# Side-chain recognition between a minibinder and molybdopterin adenylyltransferase

The target was a bacterial molybdopterin adenylyltransferase, an enzyme of molybdenum cofactor biosynthesis.

Target sequence: MSSPWPTALLVVSDRAARGERADETAEALRPVLAEHGFDLVHVRVVPDEREAIAVALHASARTHAVVLTTGGTGVAARDVTPEATREVLDVEVPGLGETMRARSLEKTPHALGSRALGGFMGGSLVLNLPGRPSGAVECFLFVAPALSHLIRVRRGPVSDSSHGEADRG

The site centred on a target helix bearing E51, V55, H58, A59 and R62. Nearby lay R44 on a strand, and E87, V88, L89 and D90 around the end of another helix. An 85-residue minibinder faced this surface with two helices.

Starting binder: QFFDDEEGALAMTRRSRRLLRRIRFRYRRRVRNGTATEADLETLEEVEELERADRENGNETEEEAEELEEEVEEEEEEEEEEERQ

Predicted complex (target, then binder):
Amino acid sequence: MSSPWPTALLVVSDRAARGERADETAEALRPVLAEHGFDLVHVRVVPDEREAIAVALHASARTHAVVLTTGGTGVAARDVTPEATREVLDVEVPGLGETMRARSLEKTPHALGSRALGGFMGGSLVLNLPGRPSGAVECFLFVAPALSHLIRVRRGPVSDSSHGEADRG
Amino acid sequence: QFFDDEEGALAMTRRSRRLLRRIRFRYRRRVRNGTATEADLETLEEVEELERADRENGNETEEEAEELEEEVEEEEEEEEEEERQ
């Protein structure tokens, strides 16, 4: 199997940024990510500010194959993660947000309010996840089987070796 | 491994360069006006580091950088004037 994809998580939360809330999402995601070939190597907290999120996405995408966000995807006044994300994506992959929302709606009508999306910044996958740990894990799992293939397709035939293109997810 | 540091990061796009410059001009204005928060200062520092790294390792020429800087500066000055009106 190929080496795991280095993955960063941006925890988008005003309260966490002020130290008023411990974030549990990274630790909930870590084992699930590892199981699917993603190595969570970096976690940082970012306030619910459009520009701060966009800058953090740029910084993380330079050094990680995958950048996940958690939080800020609903309809509250301060929820701006999708807007920040759309501003930095080179290519939006609508099926990511669509699948997470459709599968979540089977469990709760509140998923109607999800504005999460995903796509690529250059060769790096960006994916918005819900702010709650269980929702983040569930949504990641809904799309996880397809992610490695999408990343490989995005990056094209960079290597002739094409070693073991095995779907790990 | 495709993410090997020897191959480097993908080059920043012109759209991303424009976005970072726009943020820099806005946040420097907040600093000058005394309205910048601590988080704004951290964001501004990171923008400046991203731009520095791009100049050192990216494919933007000095001419392209100067043209983009002028374009964004003019756009931000227009926005600032509209806010005062």
């Amino acid at each position: 199997m190929s080496s795991p994809w280095p993955t960063a998580l941006l925890v988008v939360s005003d309260r966490a940024a002020r130290g008023e809330r411990a974030d549990e999402t990274a630790e909930a995601l870590r084992p699930v990510l590892a199981e699917h070939g993603f190595d969570l190597v970096h976690v940082r907290v970012v306030p619910d500010e459009r520009e701060a999120i966009a800058v953090a996405l740029h910084a993380s995408a330079r050094t990680h194959a995958v950048v996940l966000t958690t939080g800020g995807t609903g309809v509250a006044a301060r929820d701006v993660t999708p807007e920040a994300t759309r501003e930095v994506l080179d290519v939006e992959v609508p099926g990511l947000g669509e699948t997470m929302r459709a599968r979540s709606l089977e469990k709760t009508p509140h998923a109607l309010g999800s504005r999460a999306l995903g796509g690529f910044m250059g060769g790096s996958l960006v994916l918005n996840l819900p702010g709650r740990p269980s929702g983040a894990v569930e949504c990641f799992l809904f799309v996880a089987p397809a992610l490695s293939h999408l990343i490989r397709v995005r990056r094209g035939p960079v290597s002739d070796s094409s070693h073991g293109e095995a779907d790990r997810g | 491994q495709f993410f090997d540091d020897e191959e480097g990061a993908l080059a920043m796009t012109r759209r991303s360069r424009r976005l970072l410059r726009r943020i820099r001009f806005r946040y420097r204005r907040r600093v000058r006006n005394g309205t910048a928060t601590e988080a704004d200062l951290e964001t501004l520092e990171e923008v400046e580091e991203l731009e520095r790294a791009d100049r050192e390792n990216g494919n933007e020429t000095e001419e392209e950088a100067e043209e983009l800087e002028e374009e964004v500066e003019e756009e931000e000055e227009e926005e600032e004037e509209e806010e005062r009106q």

All structures and binding outcomes described here were computed rather than measured. Each design was made from, and compared with, the best one so far, called the working design. Replacements always refer to the binder.

## Design 1

Binding-wise, the variant with S16→Y, Y27→R and T43→S was predicted to be severely impaired. In the first helix, S16 had grazed target H58 and Y27 had rested against target E51; in the second, T43 had met target V55. The variant could not be placed reliably. Crowding by the new tyrosine or loss of nonpolar contact at the other positions may have contributed.

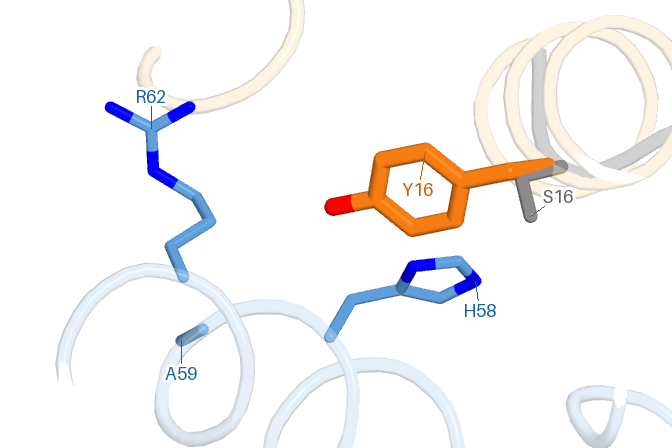
S16→Y overlaid on the earlier pose near target H58, A59 and R62, with the old side chain gray, the new one orange and target residues blue. Here and below, any dashes link polar atoms that lie close in one sampled model; some don't hold up in repeat predictions, and the text doesn't count them.

## Design 2

F3→P with R15→Y seemed, in the model, to diminish affinity greatly. F3, in the N-terminal loop, had only brushed target G123. R15 had hydrogen-bonded to the backbone of target E87 and L89 and formed a salt bridge with target D90. No dependable pose emerged. A rigid, uncharged ring may have suited that polar spot poorly, though the proline could also have mattered.

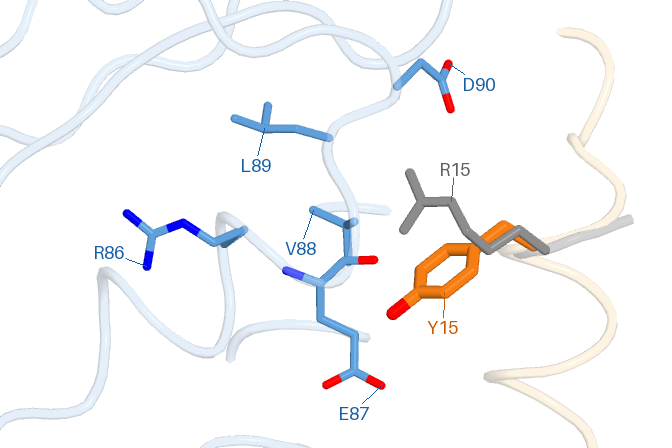
R15→Y overlaid on the earlier pose beside target R86 through D90.

## Design 3

In the computational screen, F2→H, F3→L and R15→H were predicted to leave binding about unchanged. Position 2 made no lasting contact before or after, while L3 reached target V158 in a shifted pose. H15 kept the bond to the target's E87 backbone but lost those to L89 and D90. Arginine thus appeared dispensable, unless the leucine compensated. The starting binder remained the working design.

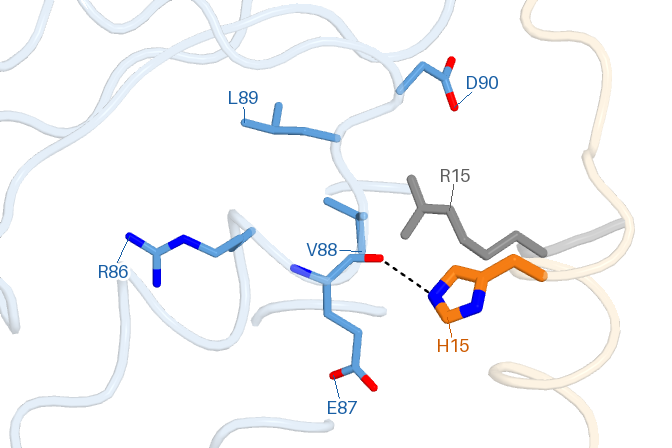
R15→H beside target R86 through D90.

## Design 4

Taken together, F3→L and A53→G amounted to a predicted loss for binding. The pose moved, and the faint contacts of F3 with target G123 and A53 with target R62 disappeared. These seemed too small to explain the result. Since L3 had been tolerated in design 3, suspicion fell on the glycine, which can loosen a helix.

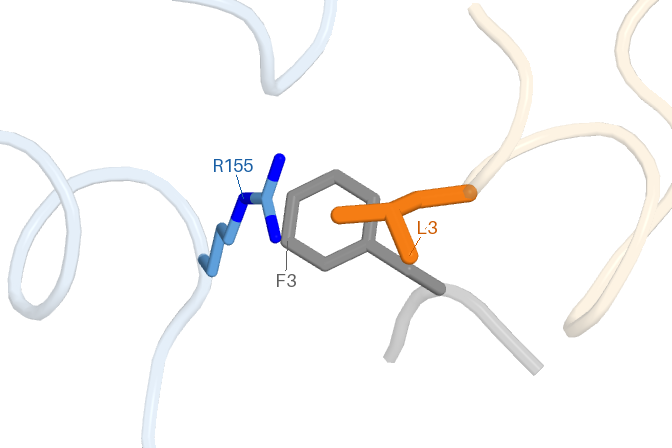
F3→L near target R155, with the old binder overlaid on the new pose.

## Design 5

The combination of S16→G, R26→L and T43→E seemed to hurt modelled binding badly, and left no trustworthy pose. Leucine could not reproduce the salt bridge from R26 to target E51. Glutamate put a charge where T43 had touched the nonpolar target V55, and glycine may have weakened the first helix opposite target H58. Their effects could not be separated.

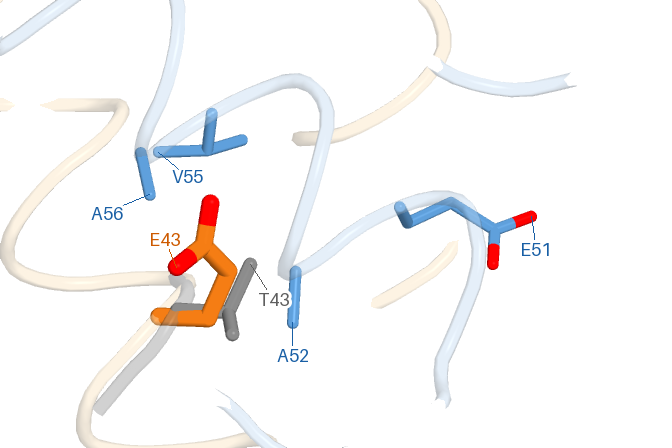
T43→E overlaid on the earlier pose near target E51, A52, V55 and A56.

## Design 6

Q1→L with R15→K improved predicted binding. Position 1 had no persistent target contact in either form. K15 preserved the hydrogen bonds to the backbone of target E87 and L89 and also lay against E87, although the salt bridge with target D90 was gone. Lysine's flexible chain and ammonium tip plausibly suited the backbone carbonyls, but the replacement was not tested alone. Both changes entered the working design.

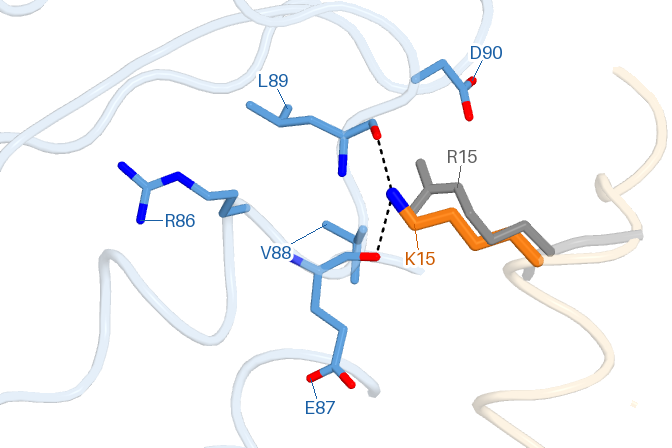
R15→K beside target R86 through D90.

## Design 7

For binding, the variant with S16→T, R22→W and R26→Q was predicted to be much poorer. T16 kept the hydrogen bond that S16 now made to target H58. However, W22 and Q26 found no stable partners, whereas R22 had skimmed target E87 and R26 had paired with target E51. The pose shifted, and K15 lost its bond to target L89. Removing positive charge opposite these glutamates may have unsettled the first helix.

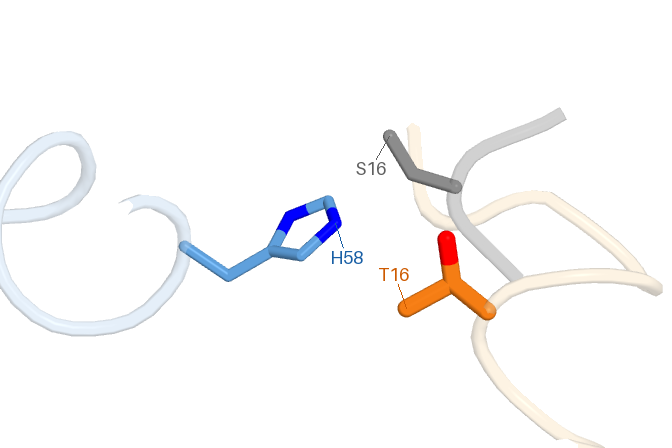
S16→T beside target H58.

## Design 8

R22→W with E46→D appeared to reduce computed affinity sharply. W22 now leaned on target E51, and R26 lost its salt bridge to that residue. The shorter D46, in the second helix, still paired with target R44 and touched V55 but no longer reached A59. As the pose moved, K15 again released target L89. The bulky indole, shared with design 7, was a plausible but unproven cause.

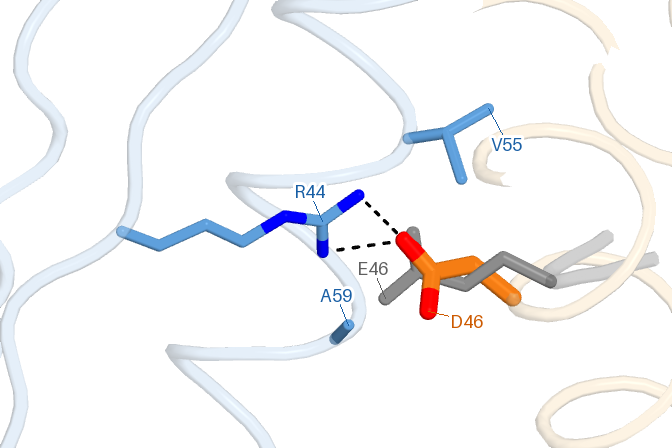
E46→D near target R44, V55 and A59.

## Design 9

The screen predicted that S16→K and D40→E would weaken binding greatly. K16 exchanged serine's hydrogen bond to target H58 for contact with H58 and M121 and a salt bridge with target D90. Meanwhile the pose shifted and K15 lost target L89, suggesting that the new pairing came at its neighbour's expense. E40, like D40, left a negative charge close to target E49.

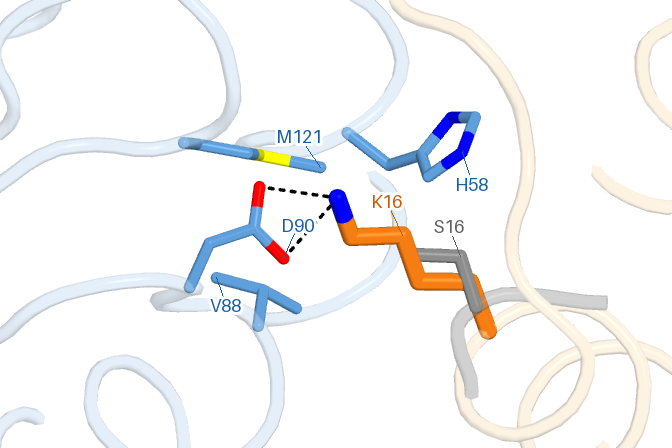
S16→K among target H58, V88, D90 and M121.

## Design 10

On balance, Y27→M, A39→N and D40→H were a predicted gain for binding. M27 took over tyrosine's contact with target E51. In the second helix, where A39 had made no lasting contact, N39 settled against target P47 and E49 and hydrogen-bonded to E49. H40 only grazed E49, but removed the like charge beside it.

The pose adjusted, bringing T43 against target E51 while E46 left target A59, L50 left target H58, and K15 kept its hydrogen bonds but no longer lay against target E87. Trading repulsion for a hydrogen bond offered a reasonable explanation, although no replacement was isolated. All three were carried into the working design.

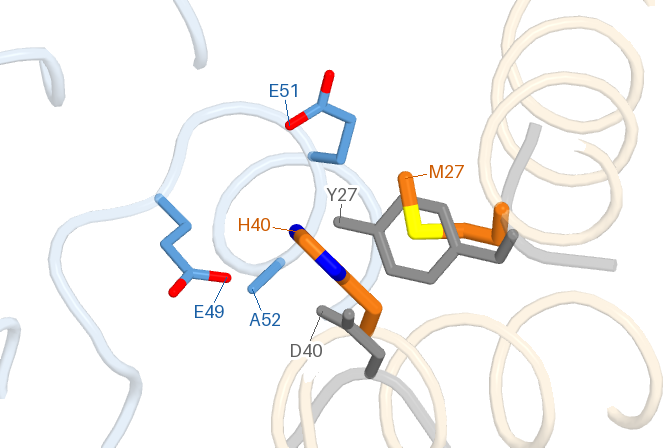
Y27→M and D40→H near target E49, E51 and A52.

## Design 11

Making K15→F and I23→G seemed to do serious harm to predicted binding, and the binder could no longer be positioned with confidence. Phenylalanine's side chain could not donate lysine's hydrogen bonds to the backbone of target E87 and L89. Glycine removed the branched side chain that had covered target E51 and V55. Either loss might have sufficed.

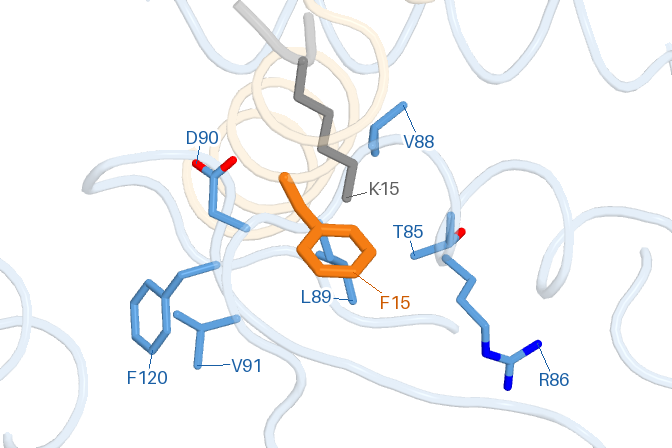
K15→F overlaid on the earlier pose near target R86, V88, L89, D90 and F120.

## Design 12

L20→F, M27→L and V47→P weakened predicted binding considerably. Each new residue kept its predecessor's target partner: H58, E51 and V55, respectively. Yet the pose shifted, K15 lost its bond to target E87, N39 lost its hold on target P47 and E49, and R26 approached the like charge of target R50. Proline may have distorted the second helix, or the larger F20 may have displaced the first.

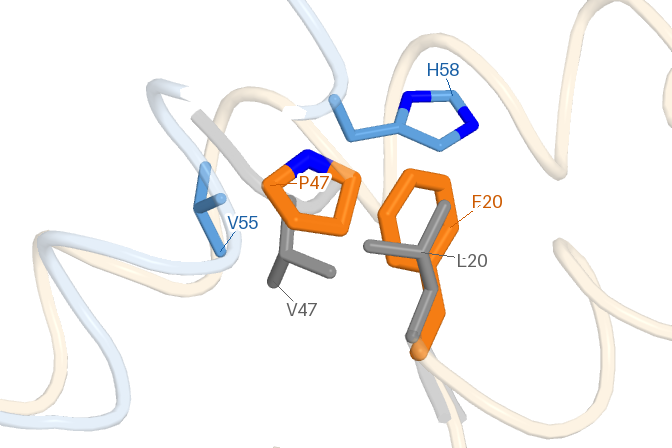
L20→F and V47→P against target V55 and H58.

## Design 13

In binding terms, the variant with F2→Y, F3→E and L19→R was predicted to be impaired. In the working design, F2 lay against target P6 and A65, and F3 nestled among target W5, P6, H64, A65 and R155. Neither Y2 nor E3 held these contacts, perhaps being too polar for the patch. R19, replacing a leucine that rested on target E87, bonded to that residue's backbone and touched target V88. However, K15 lost its own bond to E87, and S16 left target H58.

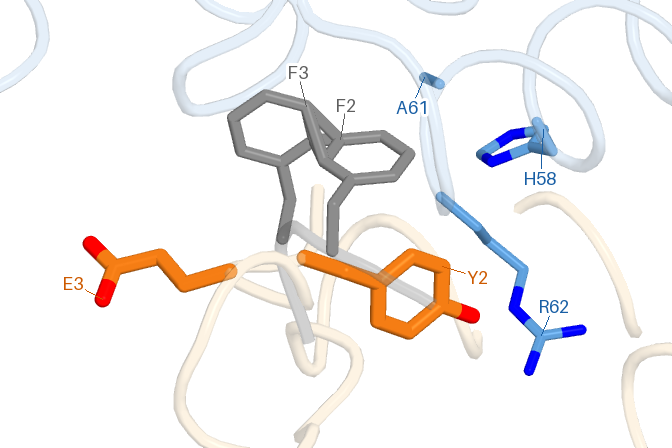
F2→Y and F3→E with target H58, A61 and R62, the old binder overlaid on the new pose.

## Design 14

L19→M, L20→N and E46→Q seemed to lower modelled affinity. M19 extended beyond target E87 to H58 and V88, while N20 replaced leucine's nonpolar contact with target H58 by a hydrogen bond. Q46 reduced the salt bridge with target R44 to a neutral hydrogen bond and lost target V55. In the shifted pose, K15 again released target E87 and S16 left H58. The new interactions apparently did not repay those lost.

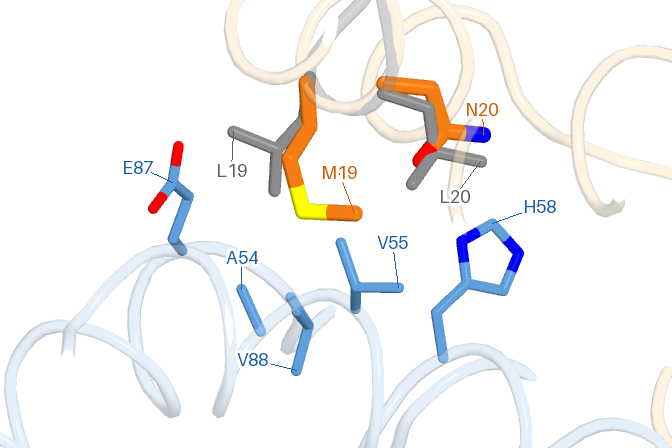
L19→M and L20→N near target A54, V55, H58, E87 and V88.

## Design 15

Computationally, S16→T with R22→W was predicted to weaken binding severely. T16 still touched target H58 but lacked serine's hydrogen bond, and L20 lost contact with the same histidine. W22 merely brushed target E51, whereas R22 had formed a salt bridge with target E87. Every design containing W22 had fared far worse, which implicated the tryptophan, though it always had a companion replacement.

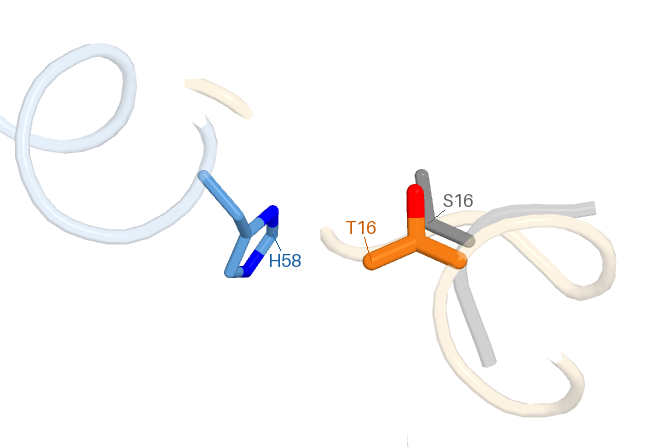
S16→T next to target H58.

## Design 16

All told, D5→N and R26→Q were essentially a non-event for predicted binding. N5, in the N-terminal loop, gained a faint contact with target R155, and Q26 skimmed target E51 just as R26 had in this pose. R22 lost its salt bridge with target E87 at no evident cost, suggesting that tryptophan's difficulty there involved more than lost charge. The working design was kept.

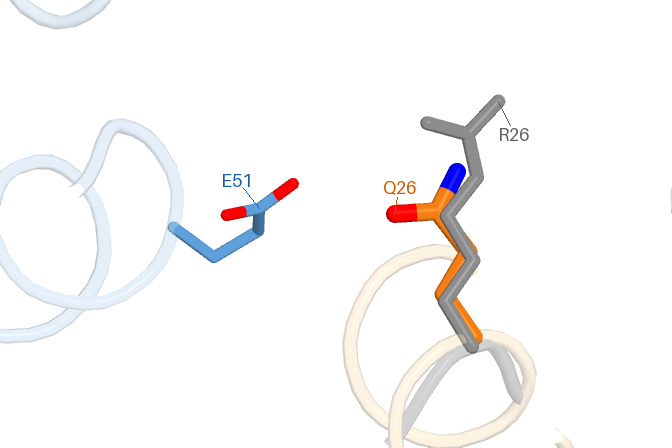
R26→Q beside target E51.

## The final design

The best binder was design 10, carrying Q1→L, R15→K, Y27→M, A39→N and D40→H. It was predicted to bind far better than the start, with a confidently modelled interface.

Final binder: LFFDDEEGALAMTRKSRRLLRRIRFRMRRRVRNGTATENHLETLEEVEELERADRENGNETEEEAEELEEEVEEEEEEEEEEERQ

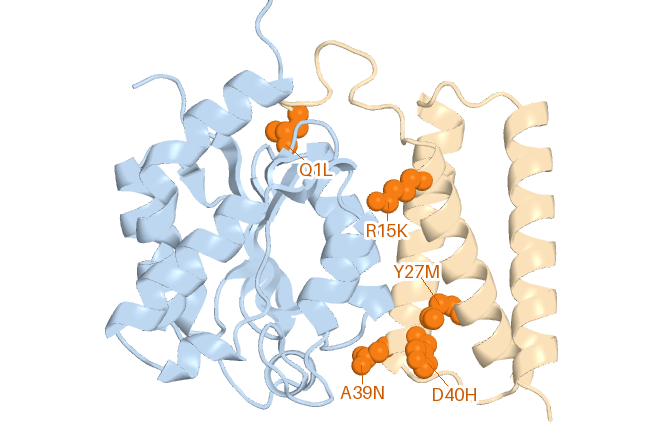
The final complex, with the target pale blue, the binder pale orange and side chains that differ from the start as orange spheres.

## What the predictions favored

Because replacements came in groups, these preferences remain inferences. On the binder's first helix, the predictions favored a hydrogen-bond donor at position 15 for the backbone of target E87 and L89. Lysine featured in the best design and histidine was tolerated, whereas tyrosine and phenylalanine appeared only in much poorer ones. Serine was preferred at 16, facing target H58, and arginine over tryptophan at 22. Position 26 accepted glutamine in the final pose.

Aliphatic side chains carried the middle of the interface: L19 against target E87, L20 against H58, I23 and M27 against E51, I23 and V47 against V55, and L50 against A59. In the final pose, binder F2 and F3 added a hydrophobic contact around target P6 and A65.

On the second helix, the predictions favored a neutral donor at 39 and no acid at 40, both facing target E49, along with threonine at 43 and a glutamate at 46 to pair with target R44. They argued against glycine or proline within the helices, polar replacements for the loop phenylalanines, and new contacts won at the expense of the hydrogen bonds from binder K15 and S16.